Shaping a nanobody against an antibiotic biosynthesis monooxygenase

The target, an antibiotic biosynthesis monooxygenase from Glycomycetaceae (possibly one domain of it): MLVVYRFAVSEGEADTFSRDAEGALGALASCDGYLRGGLGRAVDDFSDGDDTAWMLWTEWNGVGSYRRALSNFQVKMATPLLSRALPEASGFEVLAECEPGAEPVRTDSDRTADPDEARREAAR

The starting binder, a nanobody of 121 residues: QVQLVETGGGLVQPGGSLRLSCAASGFTFSDSWMGWARQVPGKGLEWVSYINTDGDTYYQDSVKGRFTISRDNAKSTVYLQMNSLKPEDTAVYYCATDRFDEALFRDELSWGQGTQVTVSS

The two are predicted to dock like this:
């Protein structure tokens, strides 16, 4: 389970936003089922806008873990920041993963075992 | 449609007390976290307090011990009792609810219109 929050952040807000976003990331990272995450800012400056794109991303072992994390008190304290995210879909099912130098491995999303059972087992 | 209506703001002297109320409709109140945030002049928006569905309460450090959040599920109303008020508590106070948005797949806040609290001599 991948969750992506995207933000438009002005240069004057950048230091405050970064500090608050790190706090939000730490709160999410304290929750059961959190795998990894990060905070990023757009590397190019080709935009003519006043704002720079920022991204906070997290990975979870399942939808249930993410949804339970949203009820955690420290995560609730971060909700004013997280609610500033652009109105775009944030939750993504991970359909494939690839380790360095390996072949891609497809992931089923909690479906029952099917004709591809052997392929998923081989990826383990 | 979510509706949140705050009342109980006003002008009060330092050391005084106020009780804010927020009447809620358009959602299952008992299944939602409720909270208060404030817009402090020159500082932007900051959270003040939350109360969860089990009645557990949470406070920003600057108000802990002075403010008390409570809820009445039968009246779909959340309260903020503010005691020992200080000039720095001067702000527009907003009621908020926190609910999961299925389309965006994240928690989204809904806000009331706010009520002014002014603490001045």
């Amino acid at each position: 389970m991948l969750v992506v929050y995207r933000f438009a952040v002005s240069e004057g807000e950048a230091d405050t936003f970064s500090r608050d976003a790190e706090g939000a990331l730490g709160a999410l990272a304290s929750c059961d089922g959190y795998l990894r995450g990060g905070l990023g800012r757009a590397v190019d400056d080709f935009s003519d806008g006043d704002d720079t794109a920022w991204m906070l991303w997290t990975e979870w072992n399942g939808v249930g873990s993410y949804r339970r994390a949203l009820s955690n008190f420290q995560v609730k304290m971060a909700t004013p920041l997280l609610s500033r995210a652009l109105p775009e879909a944030s939750g993504f099912e991970v359909l494939a993963e690839c380790e360095p130098g390996a072949e891609p491995v497809r992931t089923d999303s909690d479906r029952t075992a099917d004709p591809d059972e052997a392929r998923r087992e081989a990826a383990r | 449609q979510v509706q949140l209506v705050e009342t109980g703001g006003g002008l009060v002297q330092p050391g005084g007390s106020l009780r804010l109320s927020c009447a809620a409709s358009g959602f299952t109140f008992s299944d939602s976290w409720m909270g208060w945030a404030r817009q402090v002049p020159g500082k932007g928006l900051e959270w003040v307090s939350y109360i969860n569905t089990d009645g557990d309460t949470y406070y920003q450090d600057s108000v802990k011990g002075r403010f008390t959040i409570s809820r009445d599920n039968a009246k779909s109303t959340v309260y903020l009792q503010m005691n020992s008020l200080k000039p720095e508590d001067t702000a527009v106070y907003y009621c908020a609810t926190d609910r999961f948005d299925e389309a965006l797949f994240r928690d989204e806040l809904s806000w009331g219109q706010g009520t002014q609290v002014t603490v001045s001599s």

The site spans a largely helical stretch of the target from Val63 to Ser83, a loop from Ala85 to Gly91, and the strand residues Met1 and Tyr5. The binder's CDR3 loop reaches all three parts, while its CDR1, CDR2 and framework gather around target Phe73, Lys76 and Met77. Numbering runs sequentially along each chain and follows no antibody scheme.

Every structure and outcome here is a computer prediction, with nothing measured at the bench. Each variant carries one or more swaps in the binder and is compared with the current lead, the best design so far.

Is predicted binding lower or higher after D98P+F105I+R106D? Much lower, and the variant cannot be placed reliably. In the starting binder, Asp98 forms a salt bridge with target Lys76, Phe105 nestles against target Met1, Val63, Tyr66 and Gly91, and Arg106 hydrogen-bonds to the target loop. With all three changed together, no single swap can take the blame.

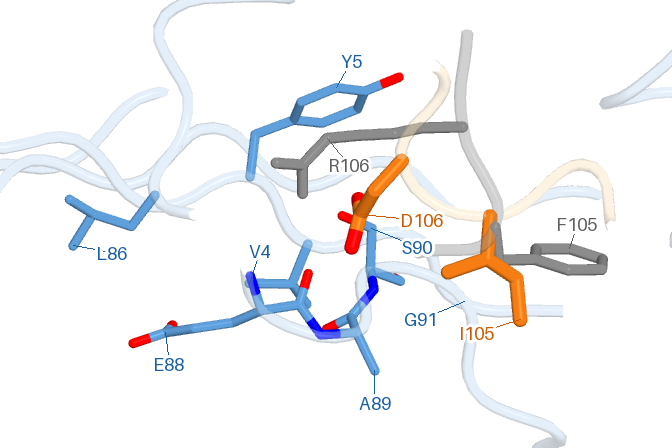
R106D+F105I laid onto the earlier design's pose near target Tyr5, Glu88 and Ser90, with old side chains gray, new ones orange and target residues blue. In every panel, a dashed line is a polar contact in that particular model; the text counts only contacts that most of the models share.

Does Y59N+F105I+R106L weaken or strengthen the modelled association? It weakens it greatly, leaving no dependable arrangement. Binder Tyr59 only grazes target Phe73, so the CDR3 swaps are the likelier cause. Leucine, in particular, has no side-chain donors to replace the hydrogen bonds from binder Arg106 to the backbone of target Ala85, Leu86 and Glu88.

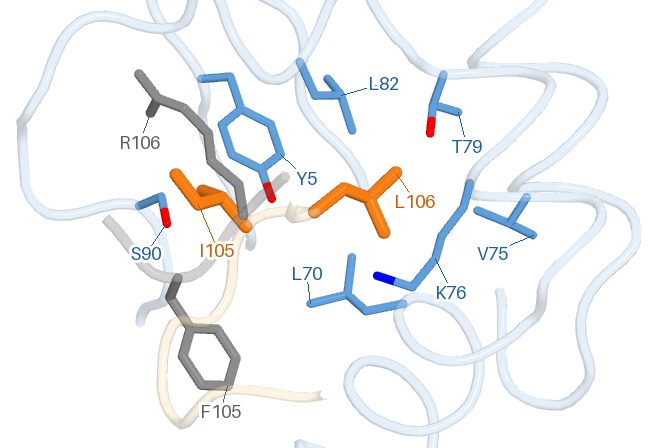
R106L+F105I with target Tyr5, Leu70, Lys76 and Ser90.

How does D107F affect the computed bound state? It is severely destabilised. Binder Asp107 rests against target Leu70 and pairs with the charge of target Lys76. Phenylalanine removes the negative charge and adds a bulky ring. Either could matter, and the variant's structure is too uncertain to say which.

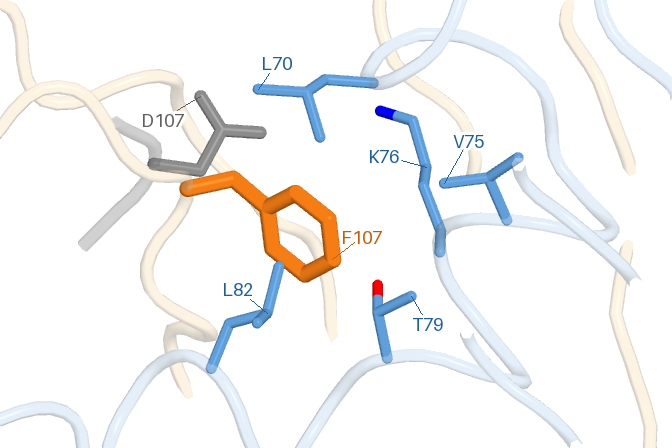
D107F with target Leu70, Val75, Lys76 and Thr79.

Is binding expected to be lower or higher after Y50L+D98Y+A103G? Higher, and this variant becomes the current lead. At binder position 98, tyrosine gives up the salt bridge to target Lys76 but still lies against that residue and hydrogen-bonds to its backbone. A ring plausibly suits the long hydrocarbon stem of lysine.

Binder Leu50 only brushes target Phe73, Lys76 and Met77, whereas the tyrosine it replaces presses on the lysine, and binder Gly103 loses alanine's faint touch on target Ala89. Elsewhere, binder Trp33 gains target Phe73 and binder Leu109 loses target Thr79. The credit belongs to the swaps as a set.

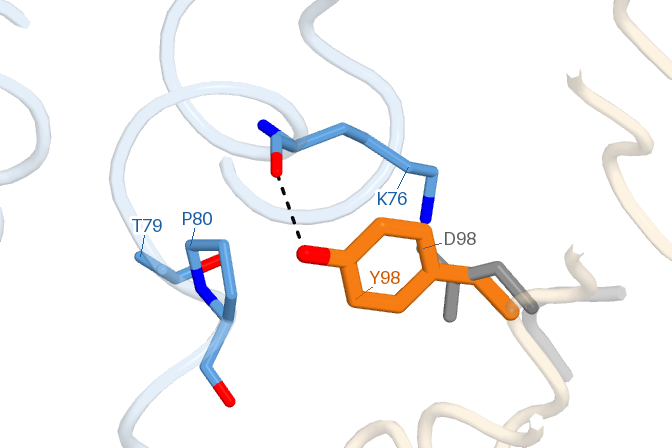
D98Y with target Lys76, Thr79 and Pro80.

Does D107T weaken or strengthen the predicted association? It weakens it sharply, and no trustworthy complex emerges. Threonine cannot keep the salt bridge from binder Asp107 to target Lys76, and its short, branched side chain probably offers too little packing on target Leu70 to compensate.

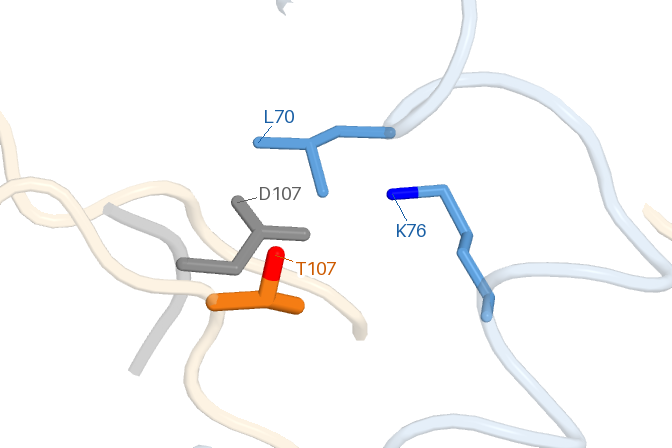
D107T with target Leu70 and Lys76.

What does Y58I do to the modelled bound state? It stabilises it, and the swap joins the current lead. Binder Tyr58 lies against target Phe73, while isoleucine meets both target Phe73 and Met77. Binder Asn52 and Asp56 also settle against that phenylalanine, and binder Trp33 reaches target Asn72. A smaller hydrophobic side chain may let this whole face sit closer.

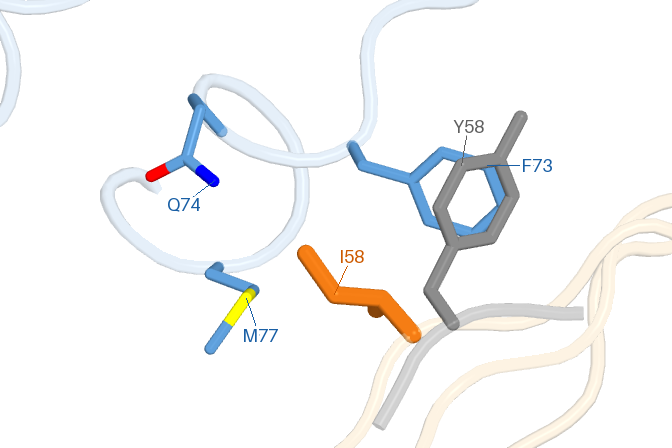
Y58I with target Phe73, Gln74 and Met77.

Is computed binding lower or higher after Y98N? Far lower, with the binder's position left uncertain. Binder Tyr98 lies along target Lys76 and bonds to its backbone. Asparagine has neither tyrosine's ring nor the original aspartate's charge, so it probably lacks both ways of holding the lysine.

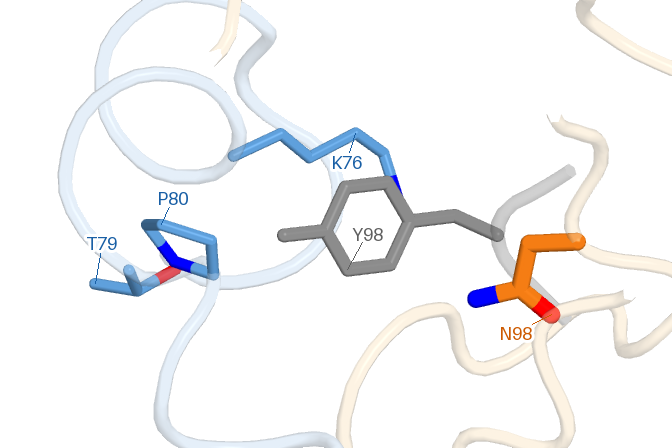
Y98N with target Lys76, Thr79 and Pro80.

Is W33E+D56T+I58M expected to weaken or strengthen the association? To weaken it greatly, with no reliable placement. In the current lead, binder Trp33 covers target Ser71, Asn72, Phe73 and Lys76, and binder Asp56 and Ile58 also touch target Phe73. Trading a broad ring for a carboxylate looks the most disruptive, though the swaps are not separated here.

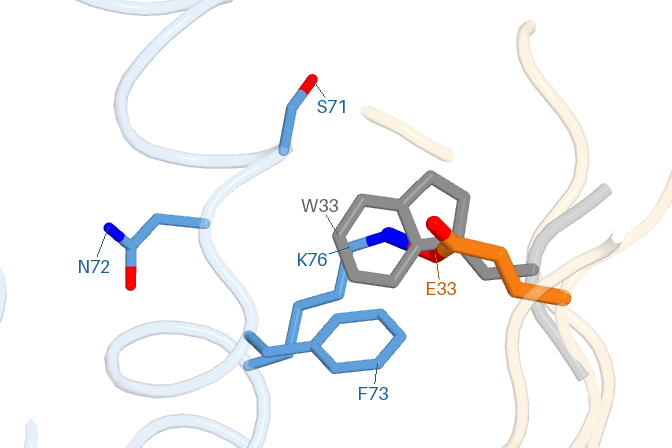
W33E with target Ser71, Asn72, Phe73 and Lys76.

How would you characterise the impact of F105I on the predicted bound state? It is heavily destabilised, and the new contacts cannot be read with confidence. Binder Phe105 sits among target Met1, Val63, Tyr66 and Gly91. Isoleucine is hydrophobic too, so this patch appears to need the size or flat shape of the ring. The swap could by itself account for the earlier losses that include it.

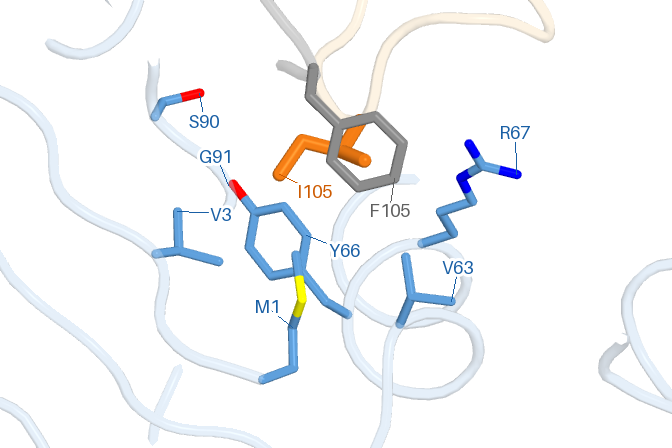
F105I with target Met1, Val63, Tyr66 and Gly91.

Is modelled binding lower or higher after E102P? Lower, though the binder still docks. Binder Glu102 forms a salt bridge with target Arg67, whereas proline finds no lasting partner. Binder Trp47 also loses target Pro80, and binder Leu109 loses its backbone hydrogen bond to target Ser83. Both the missing charge and proline's constraint on the loop may contribute.

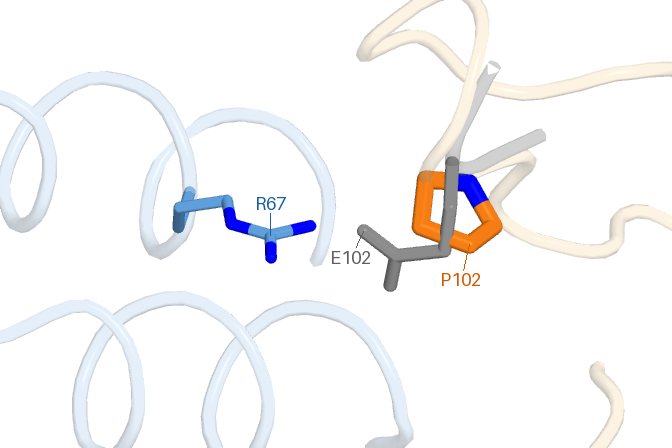
E102P with target Arg67.

Does L50Y+R106Q+D107L weaken or strengthen the computed association? It weakens it drastically, and no settled arrangement appears. Binder position 50, beside target Phe73 and Lys76, returns to the tyrosine that the starting design accommodates. The other swaps remove binder Arg106 from the target loop and binder Asp107 from its pairing with target Lys76. Their separate costs cannot be told from this variant.

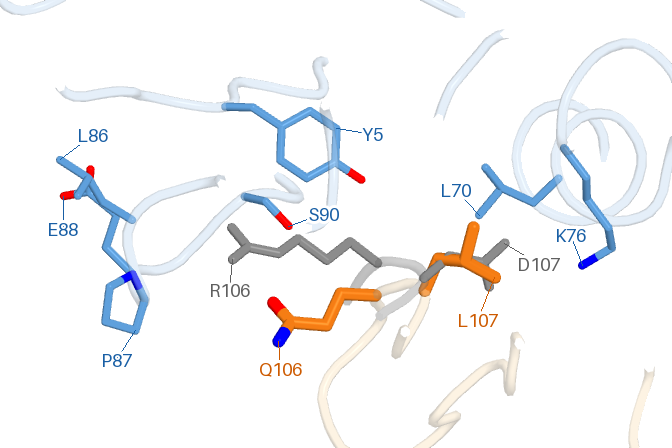
R106Q+D107L with target Tyr5, Leu70, Lys76 and Ser90.

What effect is W33I predicted to have on the bound state? It is strongly destabilised, with no clear docking position. Isoleucine keeps binder position 33 hydrophobic, but probably cannot span target Ser71, Asn72, Phe73 and Lys76 as tryptophan's double ring does. A need for breadth would also fit the earlier variant with glutamate here.

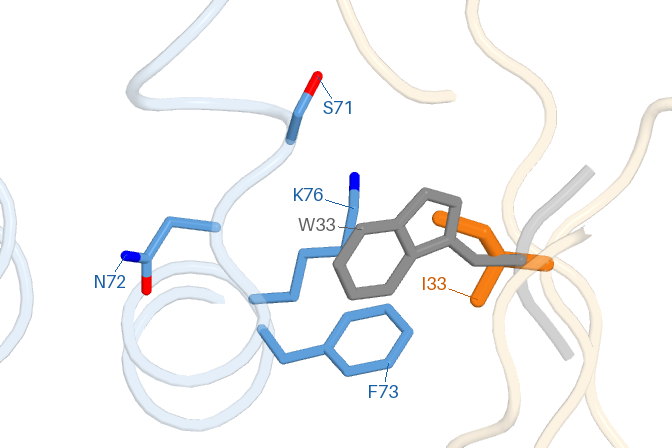
W33I with target Ser71, Asn72, Phe73 and Lys76.

Is predicted binding lower or higher after R106Q? Much lower, and the complex becomes ill defined. Binder Arg106 lies against target Tyr5 and hydrogen-bonds to target Ser90 and the backbone of target Ala85 and Leu86. Glutamine can donate hydrogen bonds, but it is shorter and neutral. The loop's backbone oxygens seem to call for arginine's reach and its positively charged array of donors.

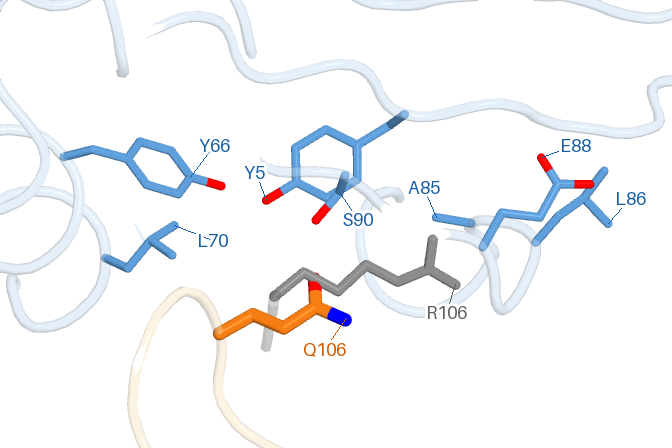
R106Q with target Tyr5, Ala85, Leu86 and Ser90.

Does I58L+D107I+L109P weaken or strengthen the modelled association? It weakens it severely, leaving no credible placement. Binder Leu109 touches target Pro80 and makes a backbone hydrogen bond to target Ser83, which proline, lacking an amide hydrogen, may be unable to keep. The other swaps remove the salt bridge to target Lys76 and reshape the side chain facing target Phe73 and Met77, so the cause may be shared.

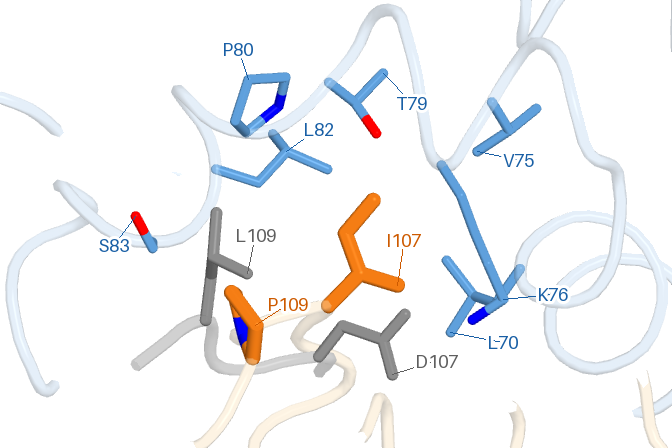
D107I+L109P with target Leu70, Lys76, Pro80 and Ser83.

How does the computed bound state respond to L50D+D56Y+R106S? It is greatly destabilised, and its geometry is unresolved. Serine is probably too short to replace binder Arg106 at the target loop. The other swaps put a charge and a larger ring where binder Leu50 and Asp56 meet target Phe73, which may add to the cost.

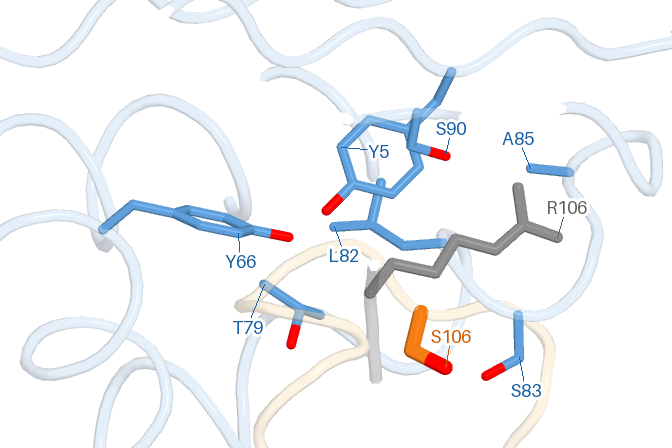
R106S laid onto the earlier design's pose, with target Tyr5, Ser83, Ala85 and Ser90.

Is binding expected to be lower or higher after N52Q+F100W+D107Q? Far lower, with no dependable structure to inspect. In the current lead, binder Asn52 touches target Phe73, binder Phe100 lies on target Arg67 and Leu70, and binder Asp107 pairs with target Lys76. Every swap enlarges a side chain already in contact, so crowding is plausible, as is the loss of charge.

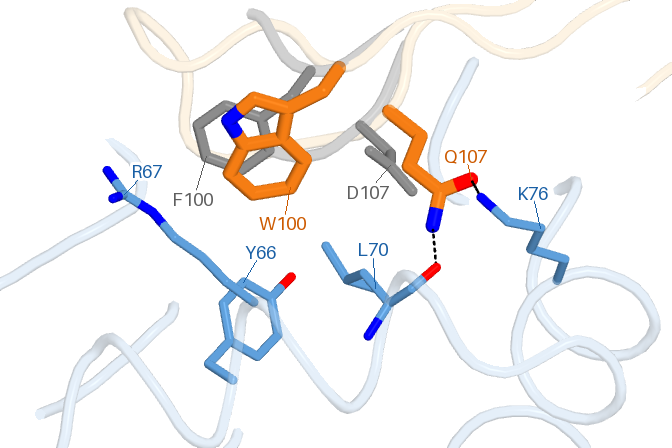
F100W+D107Q with target Tyr66, Arg67, Leu70 and Lys76.

Does I58Y+Y98F+D107L weaken or strengthen the predicted association? It does neither to any clear degree, so the current lead stays. Binder Leu107 gives up the salt bridge but packs against target Leu70 and Lys76. Binder Phe98 loses tyrosine's hydrogen bond, keeps target Lys76 and adds target Thr79, while binder Tyr58 touches target Phe73 and Met77 as isoleucine does. Elsewhere, binder Leu109 trades its bond to target Ser83 for contact with target Thr79, and binder Trp33 loses target Asn72.

The salt bridge is therefore dispensable in this setting, where hydrophobic packing appears to stand in for it. Leucine is never tried alone at binder position 107, so it may depend on its companions. The earlier loss with D107L also includes R106Q, which is very costly by itself.

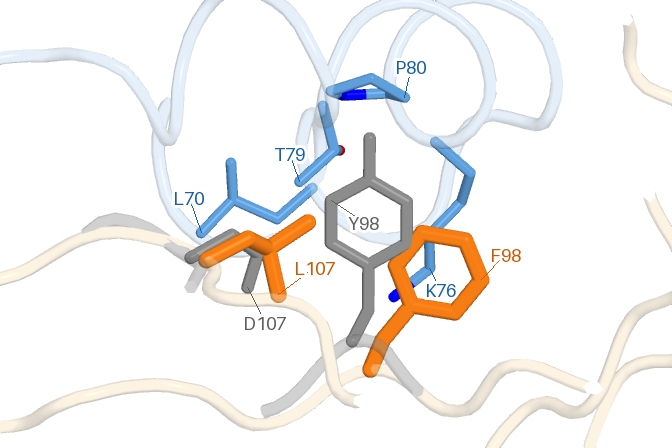
D107L+Y98F with target Leu70, Lys76, Thr79 and Pro80.

What is the impact of F100L+F105V+R106E on the modelled bound state? It is badly destabilised, and the binder cannot be placed with any certainty. Binder Phe100, lying on target Arg67 and Leu70, and binder Phe105, set against target Val63 and Tyr66, both give way to smaller side chains. Glutamate reverses the charge at binder position 106 and cannot supply arginine's hydrogen bonds to the backbone of the target loop. The earlier single swaps suggest that losing either Phe105 or Arg106 is enough to explain the result, so the effect of F100L remains unknown.

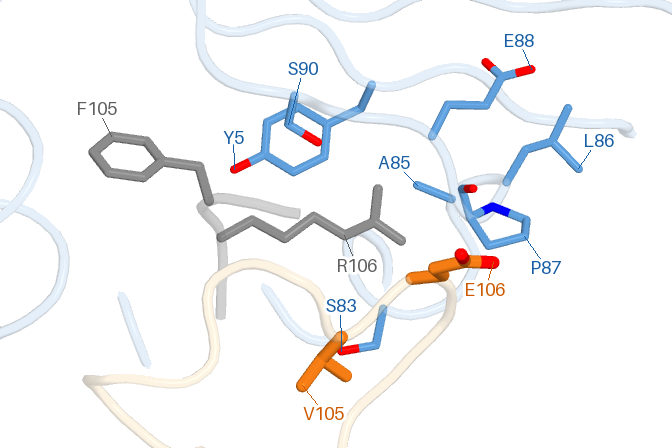
R106E+F105V laid onto the earlier design's pose, with target Tyr5, Ala85, Leu86 and Ser90.

The best design overall carries Y50L+Y58I+D98Y+A103G. It is predicted to bind far better than the starting nanobody, and its interface is modelled with confidence.

Its sequence: QVQLVETGGGLVQPGGSLRLSCAASGFTFSDSWMGWARQVPGKGLEWVSLINTDGDTIYQDSVKGRFTISRDNAKSTVYLQMNSLKPEDTAVYYCATYRFDEGLFRDELSWGQGTQVTVSS

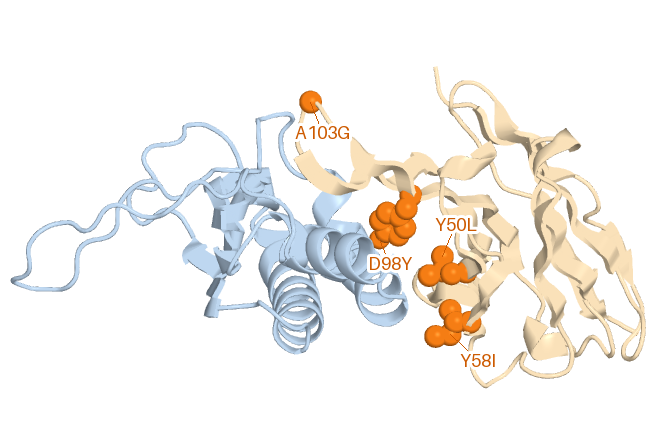
The whole final complex, with the target pale blue, the binder pale orange and the side chains that differ from the start as orange spheres.

For this target, the predictions favor a CDR3 anchored by Phe105 and Arg106. The first sets a flat ring against target Met1, Val63, Tyr66 and Gly91, and the second brings a long, positive hydrogen-bond donor to the target loop. An acidic side chain at binder position 102, facing target Arg67, is preferred to proline. Binder Phe100, Leu104, Leu109 and framework Trp47 add packing, though none is tested alone.

Around target Phe73 and Met77, the predictions favor a broad tryptophan at binder position 33 and a compact, hydrophobic isoleucine at 58. Target Lys76 seems to accept either an opposite charge or enough nonpolar surface. The best design offers both, through binder Asp107 and Tyr98, while phenylalanine at 98 with leucine at 107 does about as well alongside binder Tyr58. Binder Leu50 and Gly103 belong to a favorable set, but their own value is unknown.

The predictions argue against smaller side chains at binder positions 33, 105 and 106, even ones that stay hydrophobic or polar like the originals. They also disfavor asparagine at binder position 98, proline at 102, and a lone swap to threonine or phenylalanine at 107.